Swapping side chains on a nanobody against a CENP-V/GFA protein

A tryptophan on a loop was the most distinctive residue of this site on a bacterial CENP-V/GFA domain-containing protein, a surface otherwise rich in charged side chains.

Target sequence: MRIFSGKCLCGQVQVSLRGEPLRVGICHCMDCRKESGSAFTFYGIWRADQFERTGDTSEFQGRCFCPGCGSRVFSVDAREAEVKLGILSDAPTSLKPSYELWIKRREPWLRPVEGAEQYQQDRERAADEGPVDTRY

Starting nanobody: EVQLVESGGGLVQPGGSLTLSCAASGSISRFYIMAWYRQAPGKKRELVAEIYRSGSIDYMDSVKGRFTISRDNAKNSVYLQMNSLRAEDTAVYYCAAKESVIPDSRIDHWGQGTLVTVSS

Structure prediction before any mutation:
Amino acid sequence: MRIFSGKCLCGQVQVSLRGEPLRVGICHCMDCRKESGSAFTFYGIWRADQFERTGDTSEFQGRCFCPGCGSRVFSVDAREAEVKLGILSDAPTSLKPSYELWIKRREPWLRPVEGAEQYQQDRERAADEGPVDTRY
Amino acid sequence: EVQLVESGGGLVQPGGSLTLSCAASGSISRFYIMAWYRQAPGKKRELVAEIYRSGSIDYMDSVKGRFTISRDNAKNSVYLQMNSLRAEDTAVYYCAAKESVIPDSRIDHWGQGTLVTVSS
């Protein structure tokens, strides 16, 4: 079983992830750009029961960051933990995104990740869980 | 459980206008994203417009400049003003809401849809 470890810039927030992530992605949407201060985010998502953390975090609307150094570290709900992969201790991480979201916002100088599915906006799989359309 | 109810769909000629409404049974201020999706026959459901809790708005390219999403937190409602309608805008339109900020997480609430038909 693989274990991934990570820390914020100052080290007081630490994470441990047991096992493989459910998914690894890049998102170019406006919120992801603003929260990272970058042209995109690179993240992995694990089940909440695969995720452990120590240290104190502050949060803005579900987005956790280290109050001491400002590192954006993760977001967690009852089901999943999204970890900003830049905080992992090993670089390179050996994790590769399998998809990119919101590619309509991708900077023109960034190349698509080879082999990753490309989505103009969010992935259609979220929409596939909606009502079955029988009225048309 | 929050319920979303769309209204305002109907038959309209090309170049016409419609306003779709989505009424929520509870407060919408807690949702990270509210959105309109549409699904035409034989096609995958697609995101039309979304409005974030921050007030940021995004549109699919083919509707930009013609459609306007807005919300009224006091009325717990989200609207889609559709102008300069085209035949390709014919679809069932769904209101959707997402609570979590985690990327690629599921849509938490869906409406039952309202049919928009643009017929020459």

All structures and outcomes here were predicted by computation, and none was checked by experiment. Residues are numbered sequentially along each chain, not by an antibody scheme. Every swap was made in the nanobody, on the best design so far, called the reference, and was carried forward only where stated.

1. Y52F/D58N changed CDR2, the second binding loop, where Y52 grazed target D31 and W102, and D58 lay against W102 and formed a salt bridge with target R105. The ranking hardly moved. Both new residues contacted W102, and N58 hydrogen-bonded to target Q121, perhaps offsetting the lost bridge.

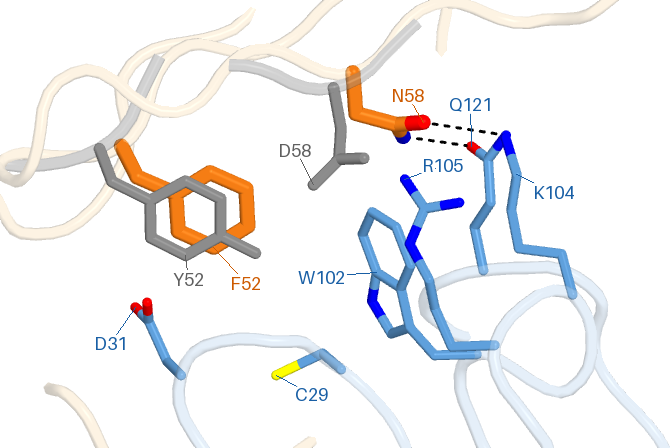
Y52F/D58N with target W102, R105 and Q121, showing old side chains in gray, new ones in orange and target residues in blue. In every panel, a dashed line is a polar contact in that particular model; some don't hold up in repeat predictions, and the text doesn't count them.

2. S100K/I102V altered CDR3, where S100 hydrogen-bonded to target D77 and I102 nestled among target I45, S75, V76, D77, E80 and E82. A large predicted loss followed. The nanobody could not be placed reliably, so either lysine's bulk or valine's shorter reach may have been responsible.

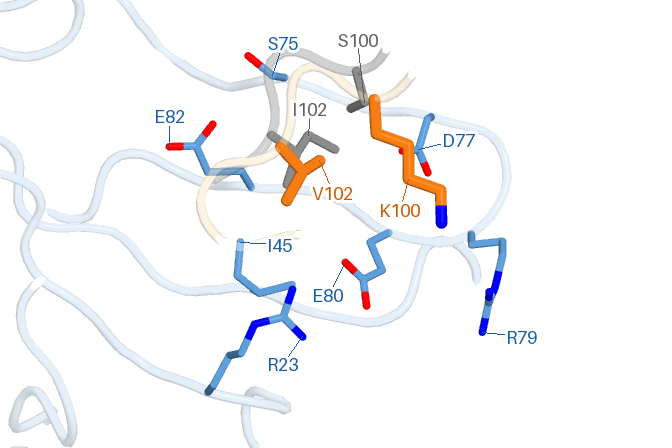
S100K/I102V with target I45, S75, D77 and E82.

3. S100H/D104Q replaced the serine bonded to target D77 and an aspartate that formed salt bridges with target R23, R123 and R125. This design ranked far lower. H100 rested on D77 without the hydrogen bond, while Q104 hydrogen-bonded to R123 but made no salt bridges. The arginine cluster probably needed a negative partner.

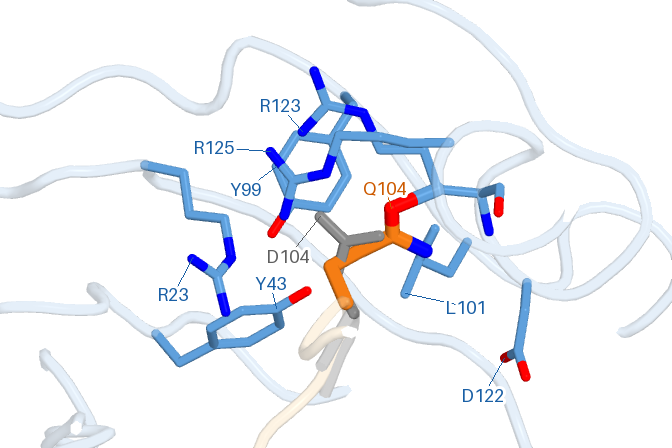
D104Q with target R23, Y99, R123 and R125.

4. S54K/I102N exchanged a serine that brushed target D31 and the isoleucine seated against target I45 and its neighbors. The calculation strongly disfavored the pair. No dependable binding geometry emerged; a polar amide plausibly suited the isoleucine's niche poorly, though the lysine may have contributed.

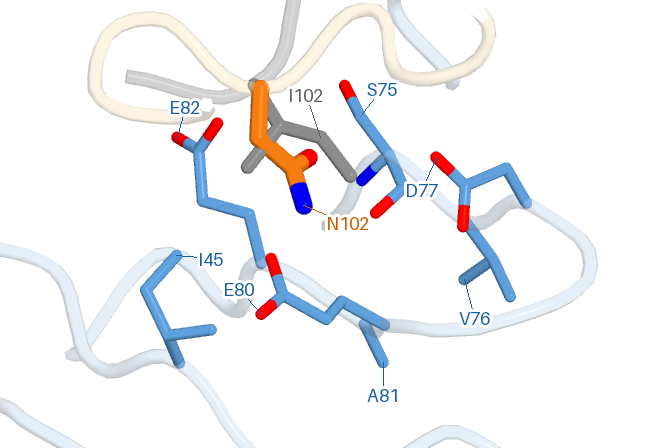
I102N with target I45, S75, V76 and E82.

5. Y52I/R53Y replaced the tyrosine skimming target D31 and W102, and an arginine that hydrogen-bonded to the backbone of target Q61 near target R63. The design ranked about level with the reference. I52 grazed D31 and Y53 leaned on Q61. Relief of repulsion from R63 may have balanced the missing bond.

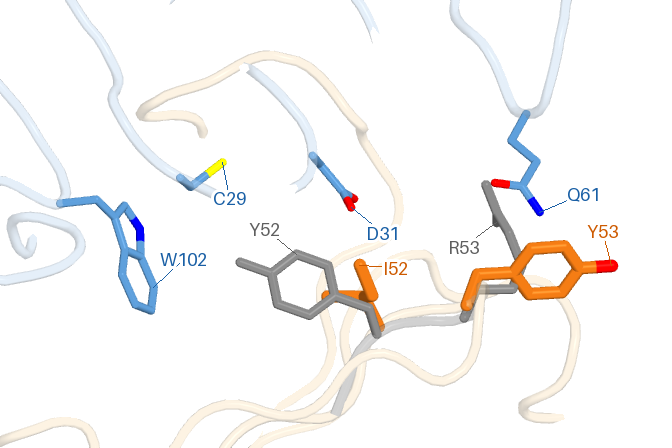
Y52I/R53Y with target D31, Q61 and W102.

6. In S56P/R106Q, the old serine had lightly touched target D31, and the arginine had lain against the like-charged target R79. The design ranked lower. P56 made no lasting contact, Q106 only brushed target E129, and binder D104 lost a backbone hydrogen bond with target R125. Proline may have strained CDR2, but its effect was not isolated.

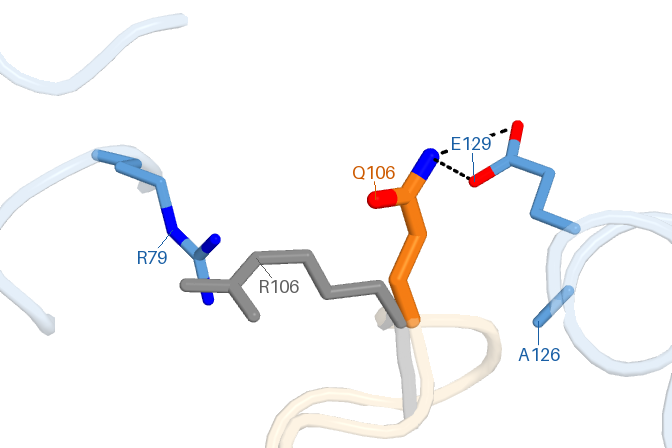
R106Q with target R79, A126 and E129.

7. V101A/D104L changed the valine resting on target G62 and R63, and the aspartate paired with the target's arginine cluster. The predicted loss was large, and no trustworthy complex emerged. Leucine could not balance the arginines' charge, a likely cost on top of trimming the valine.

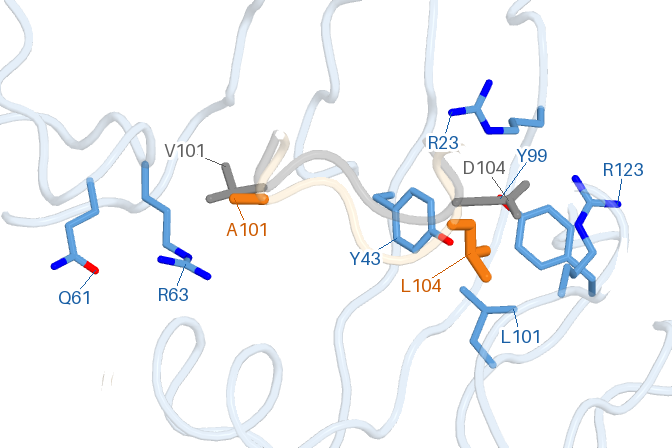
V101A/D104L laid onto the reference's pose, with target R23, R63 and R123.

8. S100D/D104P replaced the binder's hydrogen-bond partner for target D77 and its salt-bridge partner for the target arginines. It ranked far lower, with no reliable placement. D100 might have repelled D77, while proline offered neither a charge nor a backbone amide hydrogen.

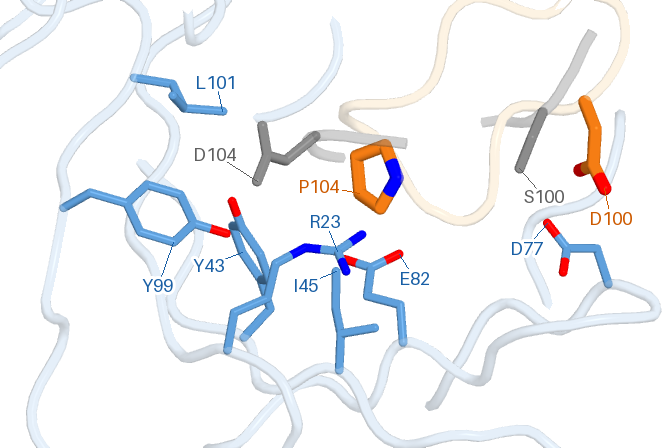
S100D/D104P laid onto the reference's pose, with target R23, D77 and Y99.

9. S100R/I107T changed the serine bonded to target D77 and an isoleucine with no stable contact. This design was strongly disfavored. R100 paired with target D122 instead of D77, T107 found no partner, and binder R53 lost its bond to target Q61. The long arginine may have pulled the loop out of position.

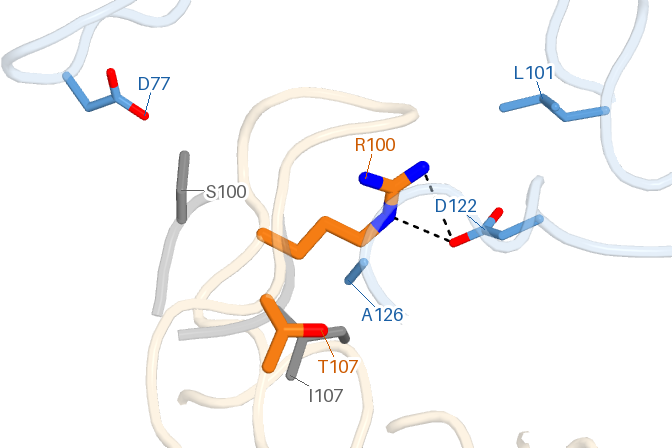
S100R/I107T with target D77, L101 and D122.

10. Y32R/I107F replaced a CDR1 tyrosine that hydrogen-bonded to target D31 and R63, along with the unengaged I107. The result was a predicted loss. F107 reached target R125, but R32 held no steady contact and binder P103 lost its backbone bond to target R23. The added packing apparently could not compensate.

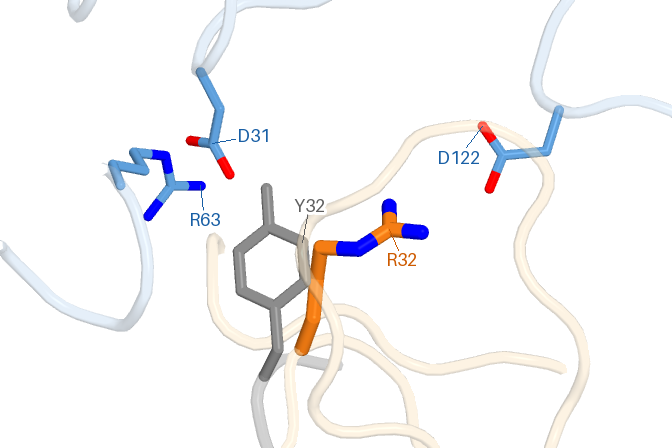
Y32R with target D31, R63 and D122.

11. R53H/D58Q exchanged the arginine bonded to target Q61 and the aspartate touching target W102 and R105. The ranking was essentially unchanged. H53 only grazed Q61, and Q58 stayed against W102 without a salt bridge, suggesting that neither original polar contact was essential.

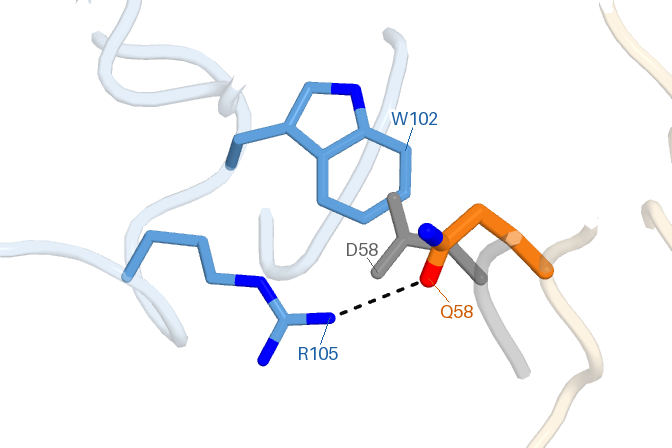
D58Q with target W102 and R105.

12. R53S/D58E varied the same partners of target Q61, W102 and R105. The calculation showed no clear preference. E58 formed salt bridges with target K104 and R105, but S53 scarcely reached Q61 and binder D104 lost its bridge to target R125. These changes may have cancelled out.

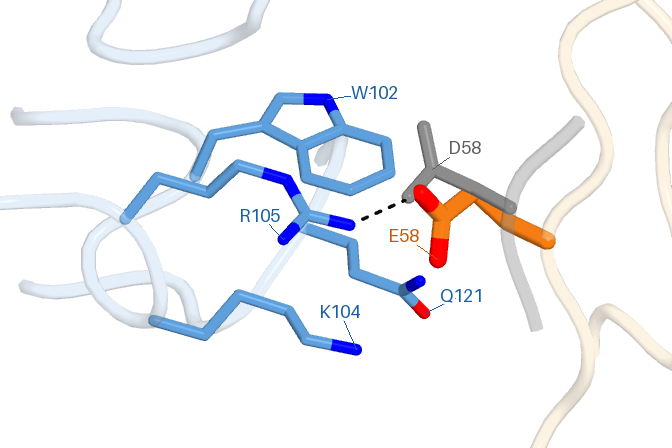
D58E with target W102, K104 and R105.

13. V101A/D104S shortened the valine on target G62 and R63 and the aspartate among the target arginines. It ranked lower. A101 made only glancing contacts, and S104 lay against target Y43 with no salt bridges. The loss was milder than in design 7, which shared V101A, so a small polar residue seemed more tolerable than leucine at position 104.

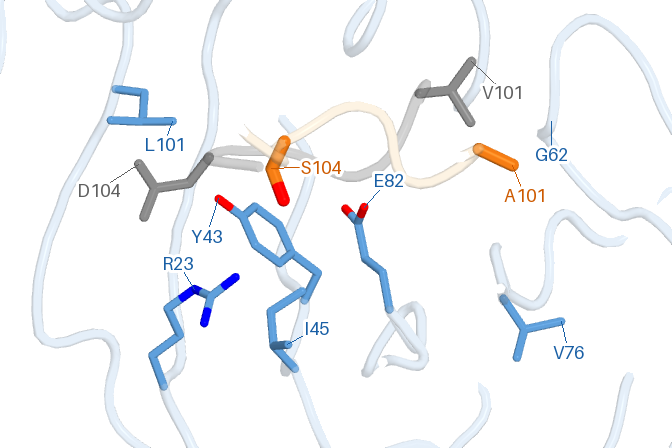
V101A/D104S with target R23, Y43 and G62.

14. I33K/D58N changed a CDR1 isoleucine with no stable contact and the aspartate beside target W102 and R105. This design ranked higher and became the reference. K33 formed a salt bridge with target D122, while N58 kept W102 and hydrogen-bonded to target Q121. Lysine was the likelier contributor, since design 1 had included D58N without a gain, but neither swap was tried alone.

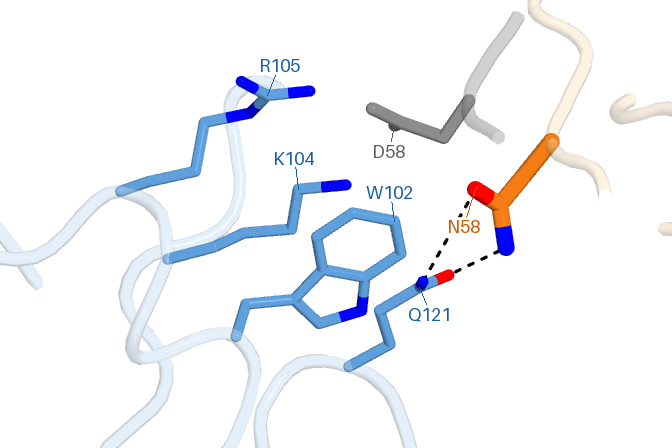
D58N with target W102, R105 and Q121.

15. Y52R/S56W replaced a tyrosine now grazing target W102 and D122, and a serine without a steady partner. The calculation favored the pair, and both were carried forward. R52 formed salt bridges with target D31 and D122, W56 lay against target M30 and W102, and binder S54 gained a hydrogen bond to D31. Charge pairing and nonpolar packing could both have helped.

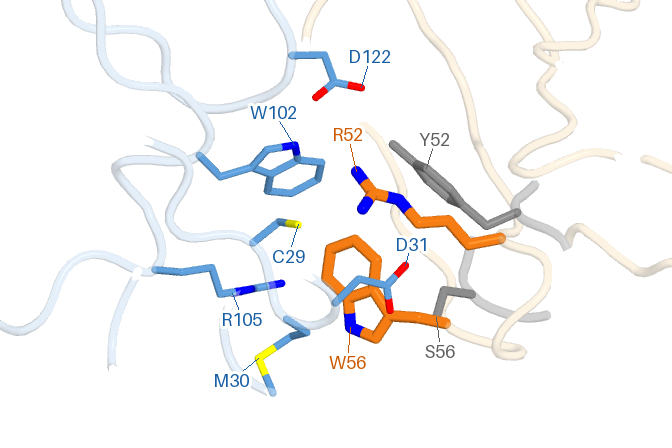
Y52R/S56W with target M30, D31, W102 and D122.

16. I102T/S105N altered the isoleucine in the niche by target I45 and V76, and a serine brushing target R23 and E80. It ranked far below the reference. The nanobody shifted, with T102 retaining only target E82 and N105 hydrogen-bonding to target E124. As in designs 2 and 4, losing isoleucine's close fit was a plausible cause.

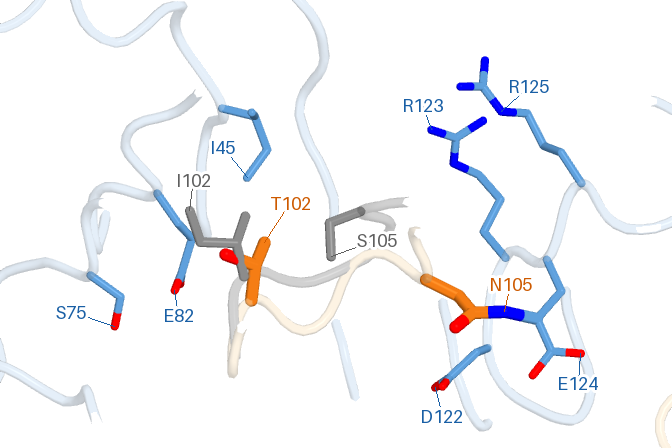
I102T/S105N with target I45, E82 and E124.

17. W56S/N58D restored two starting residues, removing the tryptophan on target M30 and W102 and the asparagine bonded to target Q121. Neither a clear gain nor a loss was predicted. S56 only brushed target D31, while D58 kept the Q121 bond and paired with target K104 and R105. Either those bridges offset the lost packing, or binder K33 and R52 had supplied most of the earlier gains.

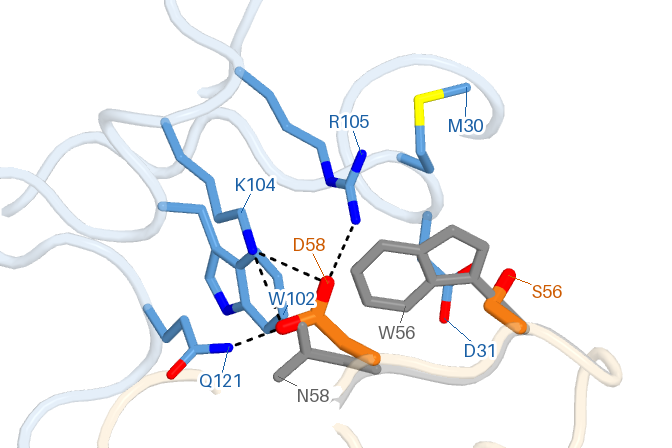
W56S/N58D with target M30, W102, K104 and R105.

18. S105G/R106P replaced the serine skimming target R23 and E80, and the arginine near target R79. A predicted gain made this the reference. G105 and P106 only grazed target R23 and D128, respectively, so their contacts explained little. Reduced charge repulsion or a more suitable loop shape may have helped.

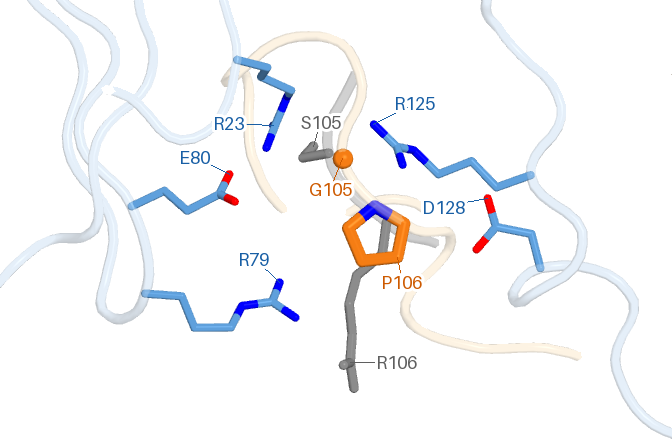
S105G/R106P with target R23, R79 and D128.

Design 18 was the best overall. It carried I33K/Y52R/S56W/D58N/S105G/R106P, ranked far higher than the start, and had a confidently predicted interface.

Final nanobody: EVQLVESGGGLVQPGGSLTLSCAASGSISRFYKMAWYRQAPGKKRELVAEIRRSGWINYMDSVKGRFTISRDNAKNSVYLQMNSLRAEDTAVYYCAAKESVIPDGPIDHWGQGTLVTVSS

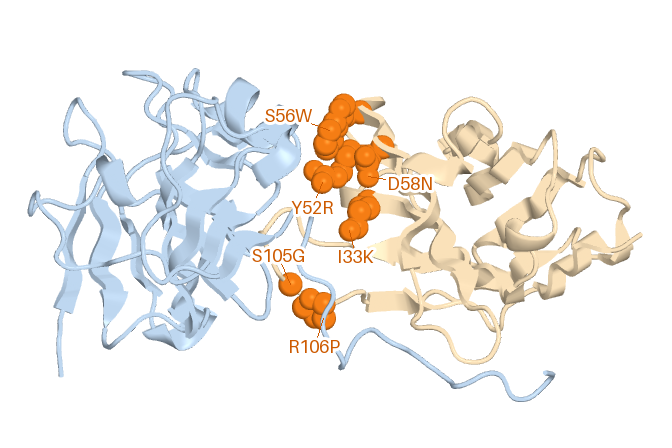
The whole final complex, with the target in pale blue, the binder in pale orange and side chains differing from the start as orange spheres.

The predictions favored a binder anchored by CDR3: a small hydrogen-bonding S100 for target D77, a nonpolar V101 on target G62 and R63, I102 filling the niche by target I45, and a negative D104 facing target R23, R123 and R125. Around that core, they favored positive side chains at binder positions 33 and 52, both facing target D122 and the latter also target D31. Tryptophan at 56 suited target M30 and W102 but appeared dispensable alongside D58. Glycine and proline were favored together at binder positions 105 and 106, while 53 and 58 tolerated several polar side chains.

The swaps to avoid were those replacing binder S100, I102 or D104, and, on thinner evidence, Y32R, S56P and V101A. Every design containing one ranked lower, although swaps always came in pairs, so each residue's share remained an inference.